# Designing a nanobody against interleukin-1 family member 10

Our target is interleukin-1 family member 10, from Cynocephalidae: MCSLPMARYYIIKDADQKAVYVRDSQLLVGDPEADNCCAEKICVLPNRGLDRTKVPILLGIQGGSRCLACVETGEGPSLQLEDVCIEDLYKGGEQATRFTFFQSSLGSAFRLEAAAWPGWFLCGPAKPQQPVRLTEESEPSARTKFYFEQSR

We start from this nanobody, numbered sequentially along its chain: QVQLVESGGGLVQAGGSLRLSCAASGLTFSNYPMGWFRQAPGKEREFVAAIYPSGSTLYADSVKGRFTISRDNSKNTQYLQMNSLKPEDTAVYYCAASRSILIQDPDDIDYWGQGTQVTVSS

Co-folded model of the target and the binder:
Amino acid sequence: MCSLPMARYYIIKDADQKAVYVRDSQLLVGDPEADNCCAEKICVLPNRGLDRTKVPILLGIQGGSRCLACVETGEGPSLQLEDVCIEDLYKGGEQATRFTFFQSSLGSAFRLEAAAWPGWFLCGPAKPQQPVRLTEESEPSARTKFYFEQSR
Amino acid sequence: QVQLVESGGGLVQAGGSLRLSCAASGLTFSNYPMGWFRQAPGKEREFVAAIYPSGSTLYADSVKGRFTISRDNSKNTQYLQMNSLKPEDTAVYYCAASRSILIQDPDDIDYWGQGTQVTVSS
Repeated sequence: MCSLPMARYYIIKDADQKAVYVRDSQLLVGDPEADNCCAEKICVLPNRGLDRTKVPILLGIQGGSRCLACVETGEGPSLQLEDVCIEDLYKGGEQATRFTFFQSSLGSAFRLEAAAWPGWFLCGPAKPQQPVRLTEESEPSARTKFYFEQSR
Repeated sequence: QVQLVESGGGLVQAGGSLRLSCAASGLTFSNYPMGWFRQAPGKEREFVAAIYPSGSTLYADSVKGRFTISRDNSKNTQYLQMNSLKPEDTAVYYCAASRSILIQDPDDIDYWGQGTQVTVSS
């Protein structure tokens, strides 16, 4: 586990109040208790190597020891969880672009756009207990809206 | 153009109370994390308290139980109620807001107020 005194932790929920959590090395949205899990405390750090006006952030799980990453698949980007310390990504700045999301506000909710693939957004599943993924959408939808609740 | 304007600072004896206000224009407070920082002479600005869009609050350990942050969305104003004041609370207090979810590091702050002096005499 990385020691991250500057990092802040959040519980992330979708528009239906379903929480983001981890099961079997996958990032899911739903009711974590149904899977004998807890809502994941998402570790957040800024990417100070990118344009600040786009609000670039890094997202980690398990105390920042694994991070959300965007990986090319030939049919567009795919969301992966990679074994990398979020502090190392923070120190990497621009080199961590495929781990970076641009946070944009939509009322009290946020959308998370993959910095390395413009127009692709973090997206919750249509059905609960299924993986978070990336989607290419021309209009905002409820499945791309996320709410952050401060956690210790 | 975003402006944050503090008021309510002053001189108070130890054990006393003050209430700081911060009115905003050009920014809807309820959509962004907002809070207070303070800076004593010769020291770095330090986090005091925050209120998030969700309504949840966070306090520095040094002020927990004595300070309460709140907001009035209809007036686009946040407040810091400071009770049981100590001489070590003496500082310039700054209203702060962030465009991101991050607010506890001064480097995360996008908008600062002008500051209001709080002096606590022993």

Every structure and change in binding here is a computed prediction, not a measurement.

## Variant 1

We begin with P53->S in the binder's CDR2 and D107->N in CDR3, and the pair underperforms the starting design in silico. Proline rests against target S108, which serine only grazes. Asparagine keeps the backbone hydrogen bond to target R52 but gives up a negative charge. Either loss could matter, despite a new contact between binder Y32 and target S105.

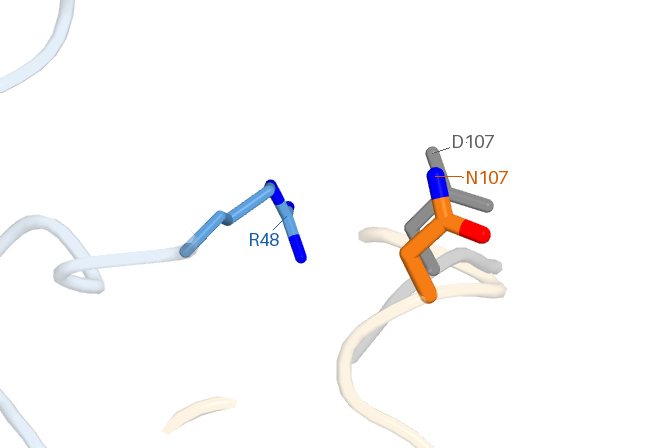
Binder D107->N is shown with target R48, with the old side chain gray, the new one orange and the target blue. Only one of the repeated predictions is pictured each time, with dashes for its possible hydrogen bonds; the text goes by what most predictions agree on, which may be fewer bonds.

## Variant 2

Next, Y52->F in CDR2 with L102->F in CDR3 underperforms by a wide margin. Binder F52 gains packing against target Y10 and Q150. F102 still lies against target V44, L45 and P46, but trades R8 for I57, and binder D105 loses its salt bridge to target R48. This pair alone cannot tell us which substitution is responsible.

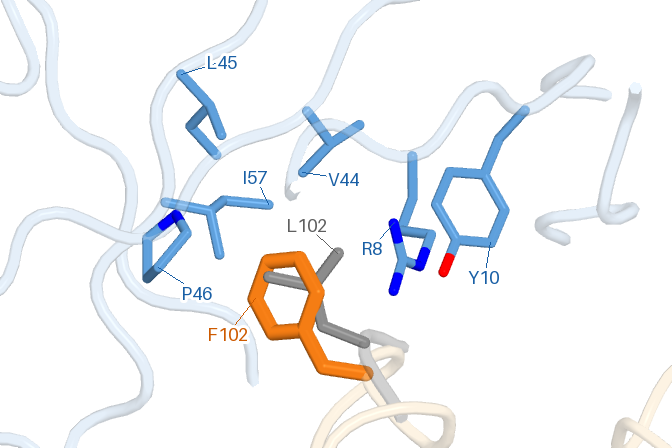
Binder L102->F is shown among target R8, Y10, V44, L45, P46 and I57.

## Variant 3

A single CDR3 substitution, D108->E, outperforms the starting design in silico and gives us a new working design. Both acids form a salt bridge with target R48. Glutamate also packs against target P46, although the backbone hydrogen bond to R52 goes. Elsewhere, binder P33 and P53 settle onto target F110, and binder I101 onto target Q103. One extra methylene may let the nanobody seat better while keeping its charge pair.

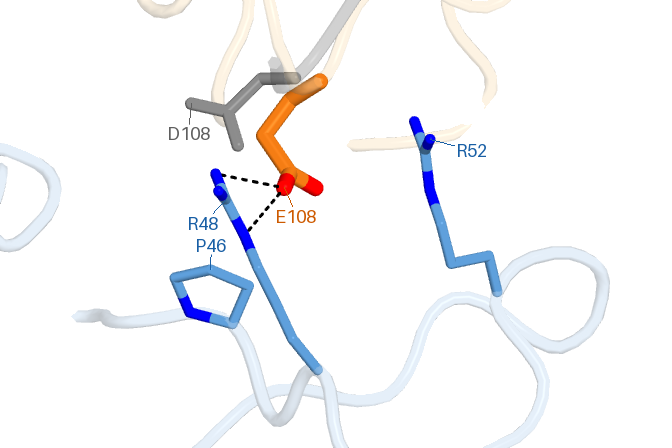
Binder D108->E appears beside target P46, R48 and R52.

## Variant 4

With I101->V in CDR3, the variant roughly matches the working design, so we keep isoleucine. Valine, one carbon smaller, no longer reaches target V44. It preserves the backbone hydrogen bonds to target Y10 and Q103, and the packing against those two, F110 and F148. This position's contact with V44 therefore looks dispensable.

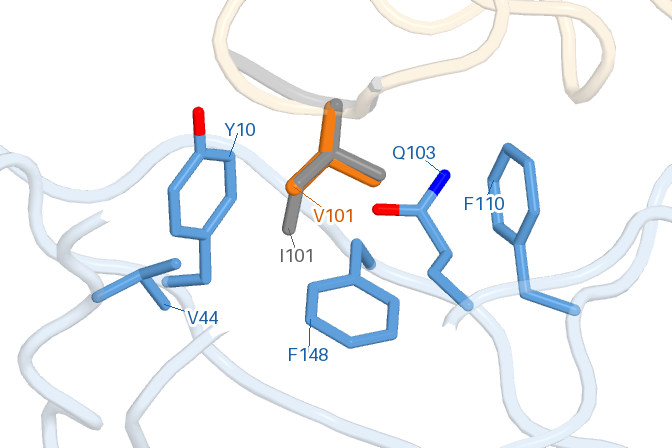
Binder I101->V appears among target Y10, V44, Q103, F110 and F148.

## Variant 5

Now take S30->F in CDR1, S54->V in CDR2 and E108->K, which together underperform severely. The model cannot place this variant reliably, so we can reason only from the old contacts. Both serines were at the fringe of the interface, while E108 paired with target R48. A lysine there would plausibly be repelled, though the other substitutions may contribute.

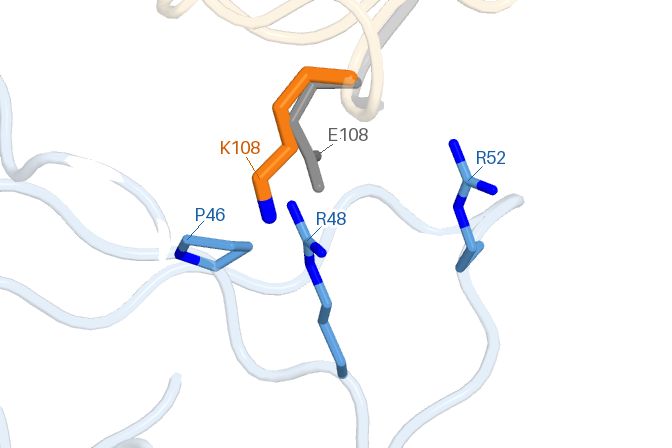
Binder E108->K, laid onto the earlier design's pose, is shown with target P46, R48 and R52.

## Variant 6

On its own, L102->F greatly underperforms the working design. Leucine nestles against target strand residues R8, Y10, V44 and P46. Phenylalanine leaves R8 and Y10 for L45 and I57, and neighbouring binder I101 stops packing against target Q103. The ring probably fits this patch poorly, which could also account for variant 2.

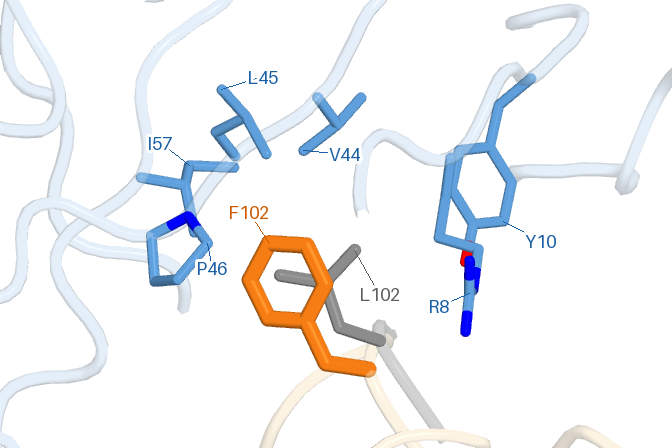
Binder L102->F is drawn with target R8, Y10, V44, L45, P46 and I57.

## Variant 7

Pairing P53->Q with I109->D in CDR3 underperforms in silico. The local contacts don't explain it: glutamine still lies against target S108 and F110, and binder position 109 still just brushes target R52. Two hydrogen bonds vanish elsewhere, from binder Y52 to target Y10 and from the backbone of binder R99 to target Q103, so the cost may be indirect.

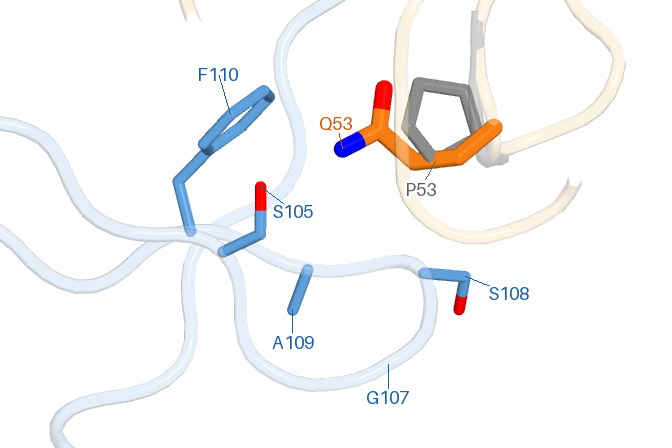
Binder P53->Q appears with target S105, G107, S108, A109 and F110.

## Variant 8

R99->N, in CDR3, comes out about level with the working design and is not carried forward. The hydrogen bond to target Q103 uses the binder's backbone, which may be why asparagine can stand in. Binder Y52 loses its packing against target Y10, and binder Q104 its hydrogen bond to target R8, at little apparent cost.

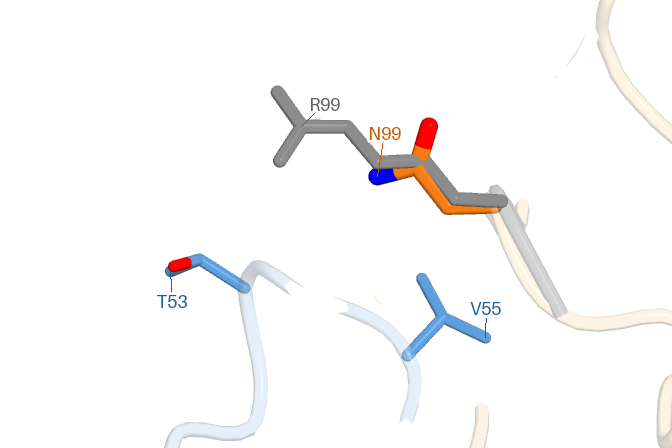
Binder R99->N is shown near target T53 and V55.

## Variant 9

Here P53->T joins S100->D and L102->T in CDR3, and the trio underperforms heavily. No reliable arrangement of the complex emerges. Small, polar threonine probably cannot replace leucine against target Y10, V44 and P46. But we have also put a charge near target V55 and removed the proline from target F110, so the cause stays open.

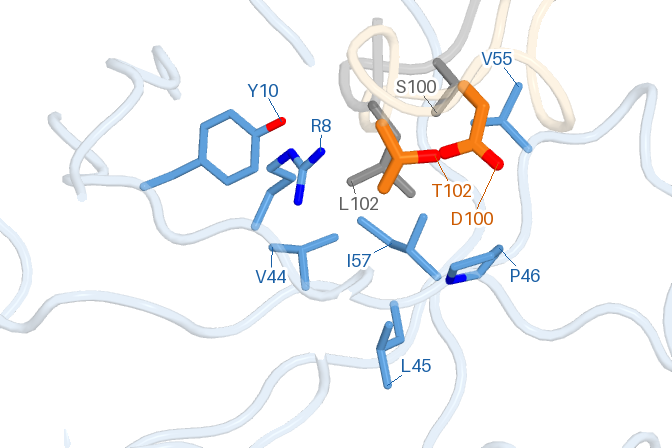
Binder L102->T and S100->D are drawn with target R8, Y10, V44, L45, P46, V55 and I57.

## Variant 10

S54->R with I101->V underperforms by a long way. Arginine packs against target Y147, which serine only skimmed, but binder P33 and P53 both come off target F110. Valine loses packing against target V44 and Q103. Since valine alone was tolerated, suspicion falls on the bulky arginine, perhaps displacing its neighbours.

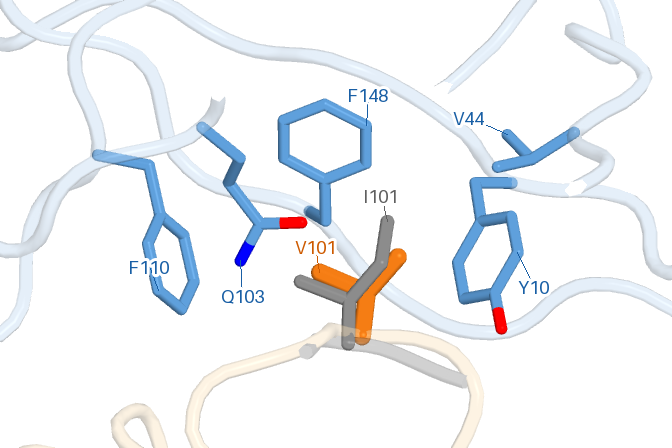
Binder I101->V is shown with target Y10, V44, Q103, F110 and F148.

## Variant 11

Combine P53->W, S54->D and I101->L, and the variant strongly underperforms in silico. Tryptophan keeps proline's partners and adds a hydrogen bond to the backbone of target S108. However, aspartate finds no stable partner and leucine misses target V44. Binder P33 also loses packing against target F110, as do binder Y52 and L102 against target Y10. Poorer coverage of these two rings may be the cost.

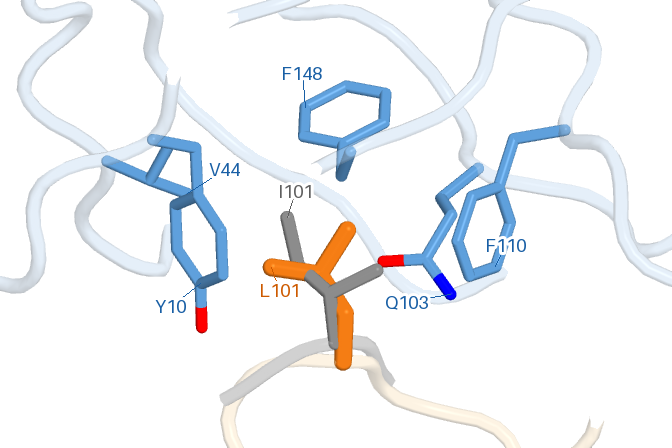
Binder I101->L appears among target Y10, V44, Q103, F110 and F148.

## Variant 12

N31->Y in CDR1 and Q104->L in CDR3 together underperform sharply. Binder position 31 exchanges a backbone hydrogen bond to target S105 for packing against G107. Glutamine was hydrogen bonded to target R8 and Q150, which leucine's side chain cannot do, and binder L102 slips off target Y10. Polar side chains may suit these sites better, though we cannot separate the two effects.

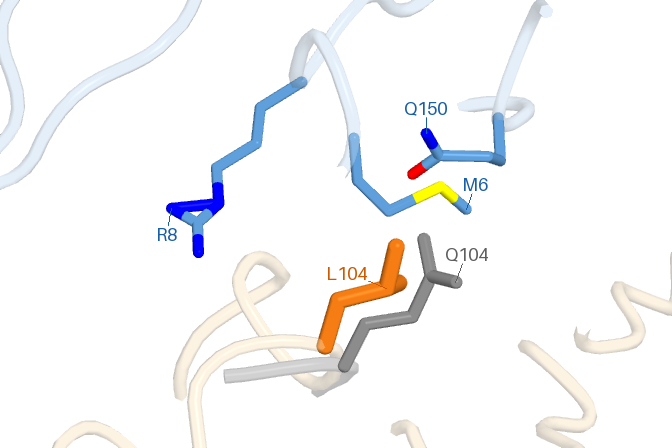
Binder Q104->L is shown beside target M6, R8 and Q150.

## Variant 13

Y52->L with D107->E outperforms the working design in silico, and we carry both forward. Leucine gives up tyrosine's hydrogen bonds to target Y10 and Q150 but packs against both. Its smaller size may let CDR2 approach the target's strand: binder S54 and S56 now hydrogen bond to the backbone of target F148 and Q150, respectively. Meanwhile, E107 keeps its backbone bond to target R52 and adds a salt bridge to R48. Either substitution could supply the gain, which comes even though binder L102 loses target Y10 and binder Q104 its bond to target Q150.

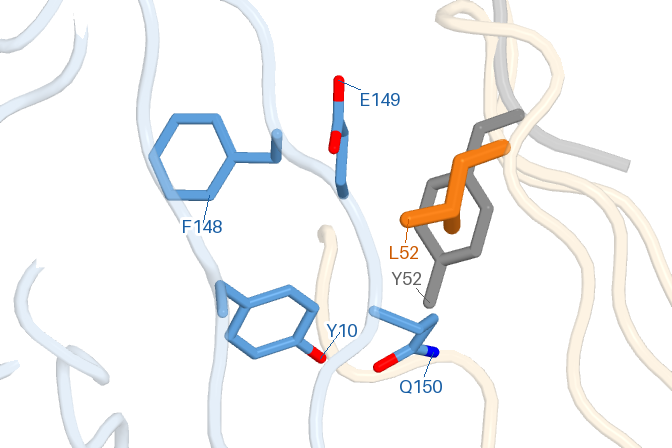
Binder Y52->L is drawn with target Y10, F148, E149 and Q150.

## Variant 14

Three CDR3 substitutions, I101->V, D105->L and I109->V, together outperform the working design, and all are kept. V101 again gives up target V44, and V109 retains the backbone bond to target R52. Binder position 105 swaps a salt bridge with target R48 for hydrophobic contact with M6, perhaps affordable because binder E108 still pairs with that arginine. Farther away, binder A50 and Y59 gain backbone hydrogen bonds to target Q150 and R152, respectively. The credit belongs to the set.

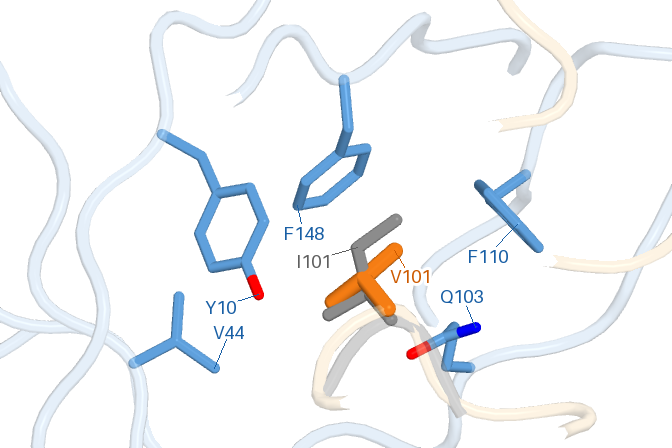
Binder I101->V is shown amid target Y10, V44, Q103, F110 and F148.

## Variant 15

With R99->N, L105->S and V109->Q, the variant greatly underperforms in silico. In this working design, binder R99 packs against target T53 and bonds to its backbone, and asparagine does neither. Serine loses target M6, and glutamine loses the backbone bond to target R52. Binder A50, L52 and S56 also lose contacts with target Q150, suggesting that the disturbance spreads beyond CDR3.

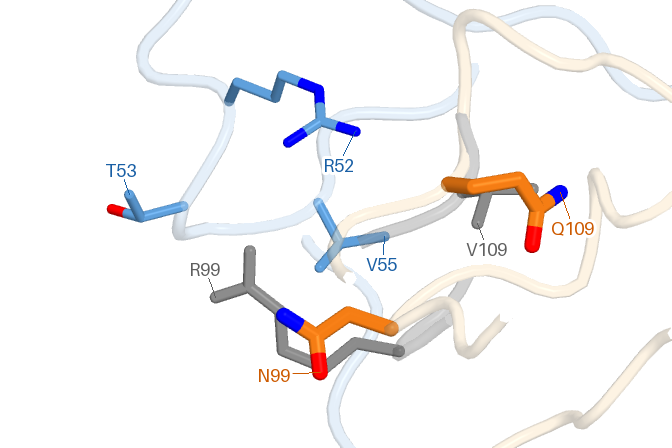
Binder R99->N and V109->Q appear with target R52, T53 and V55.

## What this target wants

The best design is variant 14, which far outperforms the start in silico: QVQLVESGGGLVQAGGSLRLSCAASGLTFSNYPMGWFRQAPGKEREFVAAILPSGSTLYADSVKGRFTISRDNSKNTQYLQMNSLKPEDTAVYYCAASRSVLIQLPEEVDYWGQGTQVTVSS

It carries Y52->L, I101->V, D105->L, D107->E, D108->E and I109->V, and its interface is predicted with confidence.

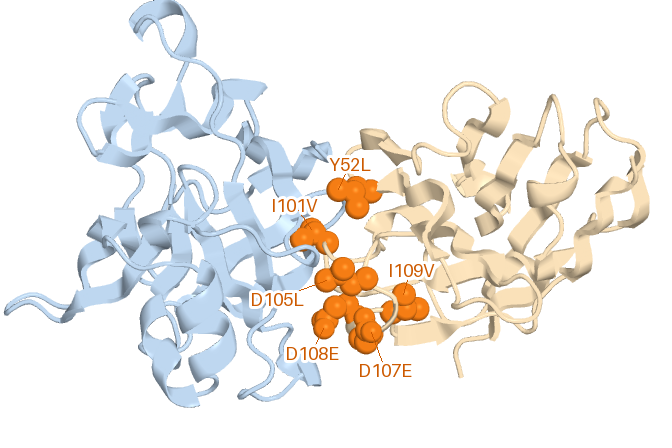
The final complex shows the target in pale blue and the binder in pale orange, with side chains that differ from the start as orange spheres.

So what do the predictions favor? At the centre, they favor modest aliphatic side chains: valine or isoleucine at binder position 101, against target Y10, Q103, F110 and F148, and leucine at 102, against target R8, V44 and P46.

Around that core, they favor acids facing the target's arginines. Binder E108 pairs with target R48, the only gain traced to a single substitution, and binder D110 pairs with target R52. Leucines at binder positions 52 and 105 and glutamate at 107 are supported only in combination. The preferred designs also keep binder P53 against target F110, a small serine at binder position 54, and binder Q104 bonded to target R8.

The clearest thing to avoid is phenylalanine at binder position 102. Less certainly, since these came with other substitutions, the predictions disfavor a positive charge at 108, bulk at 54, threonine at 102, and replacing P53 or Q104.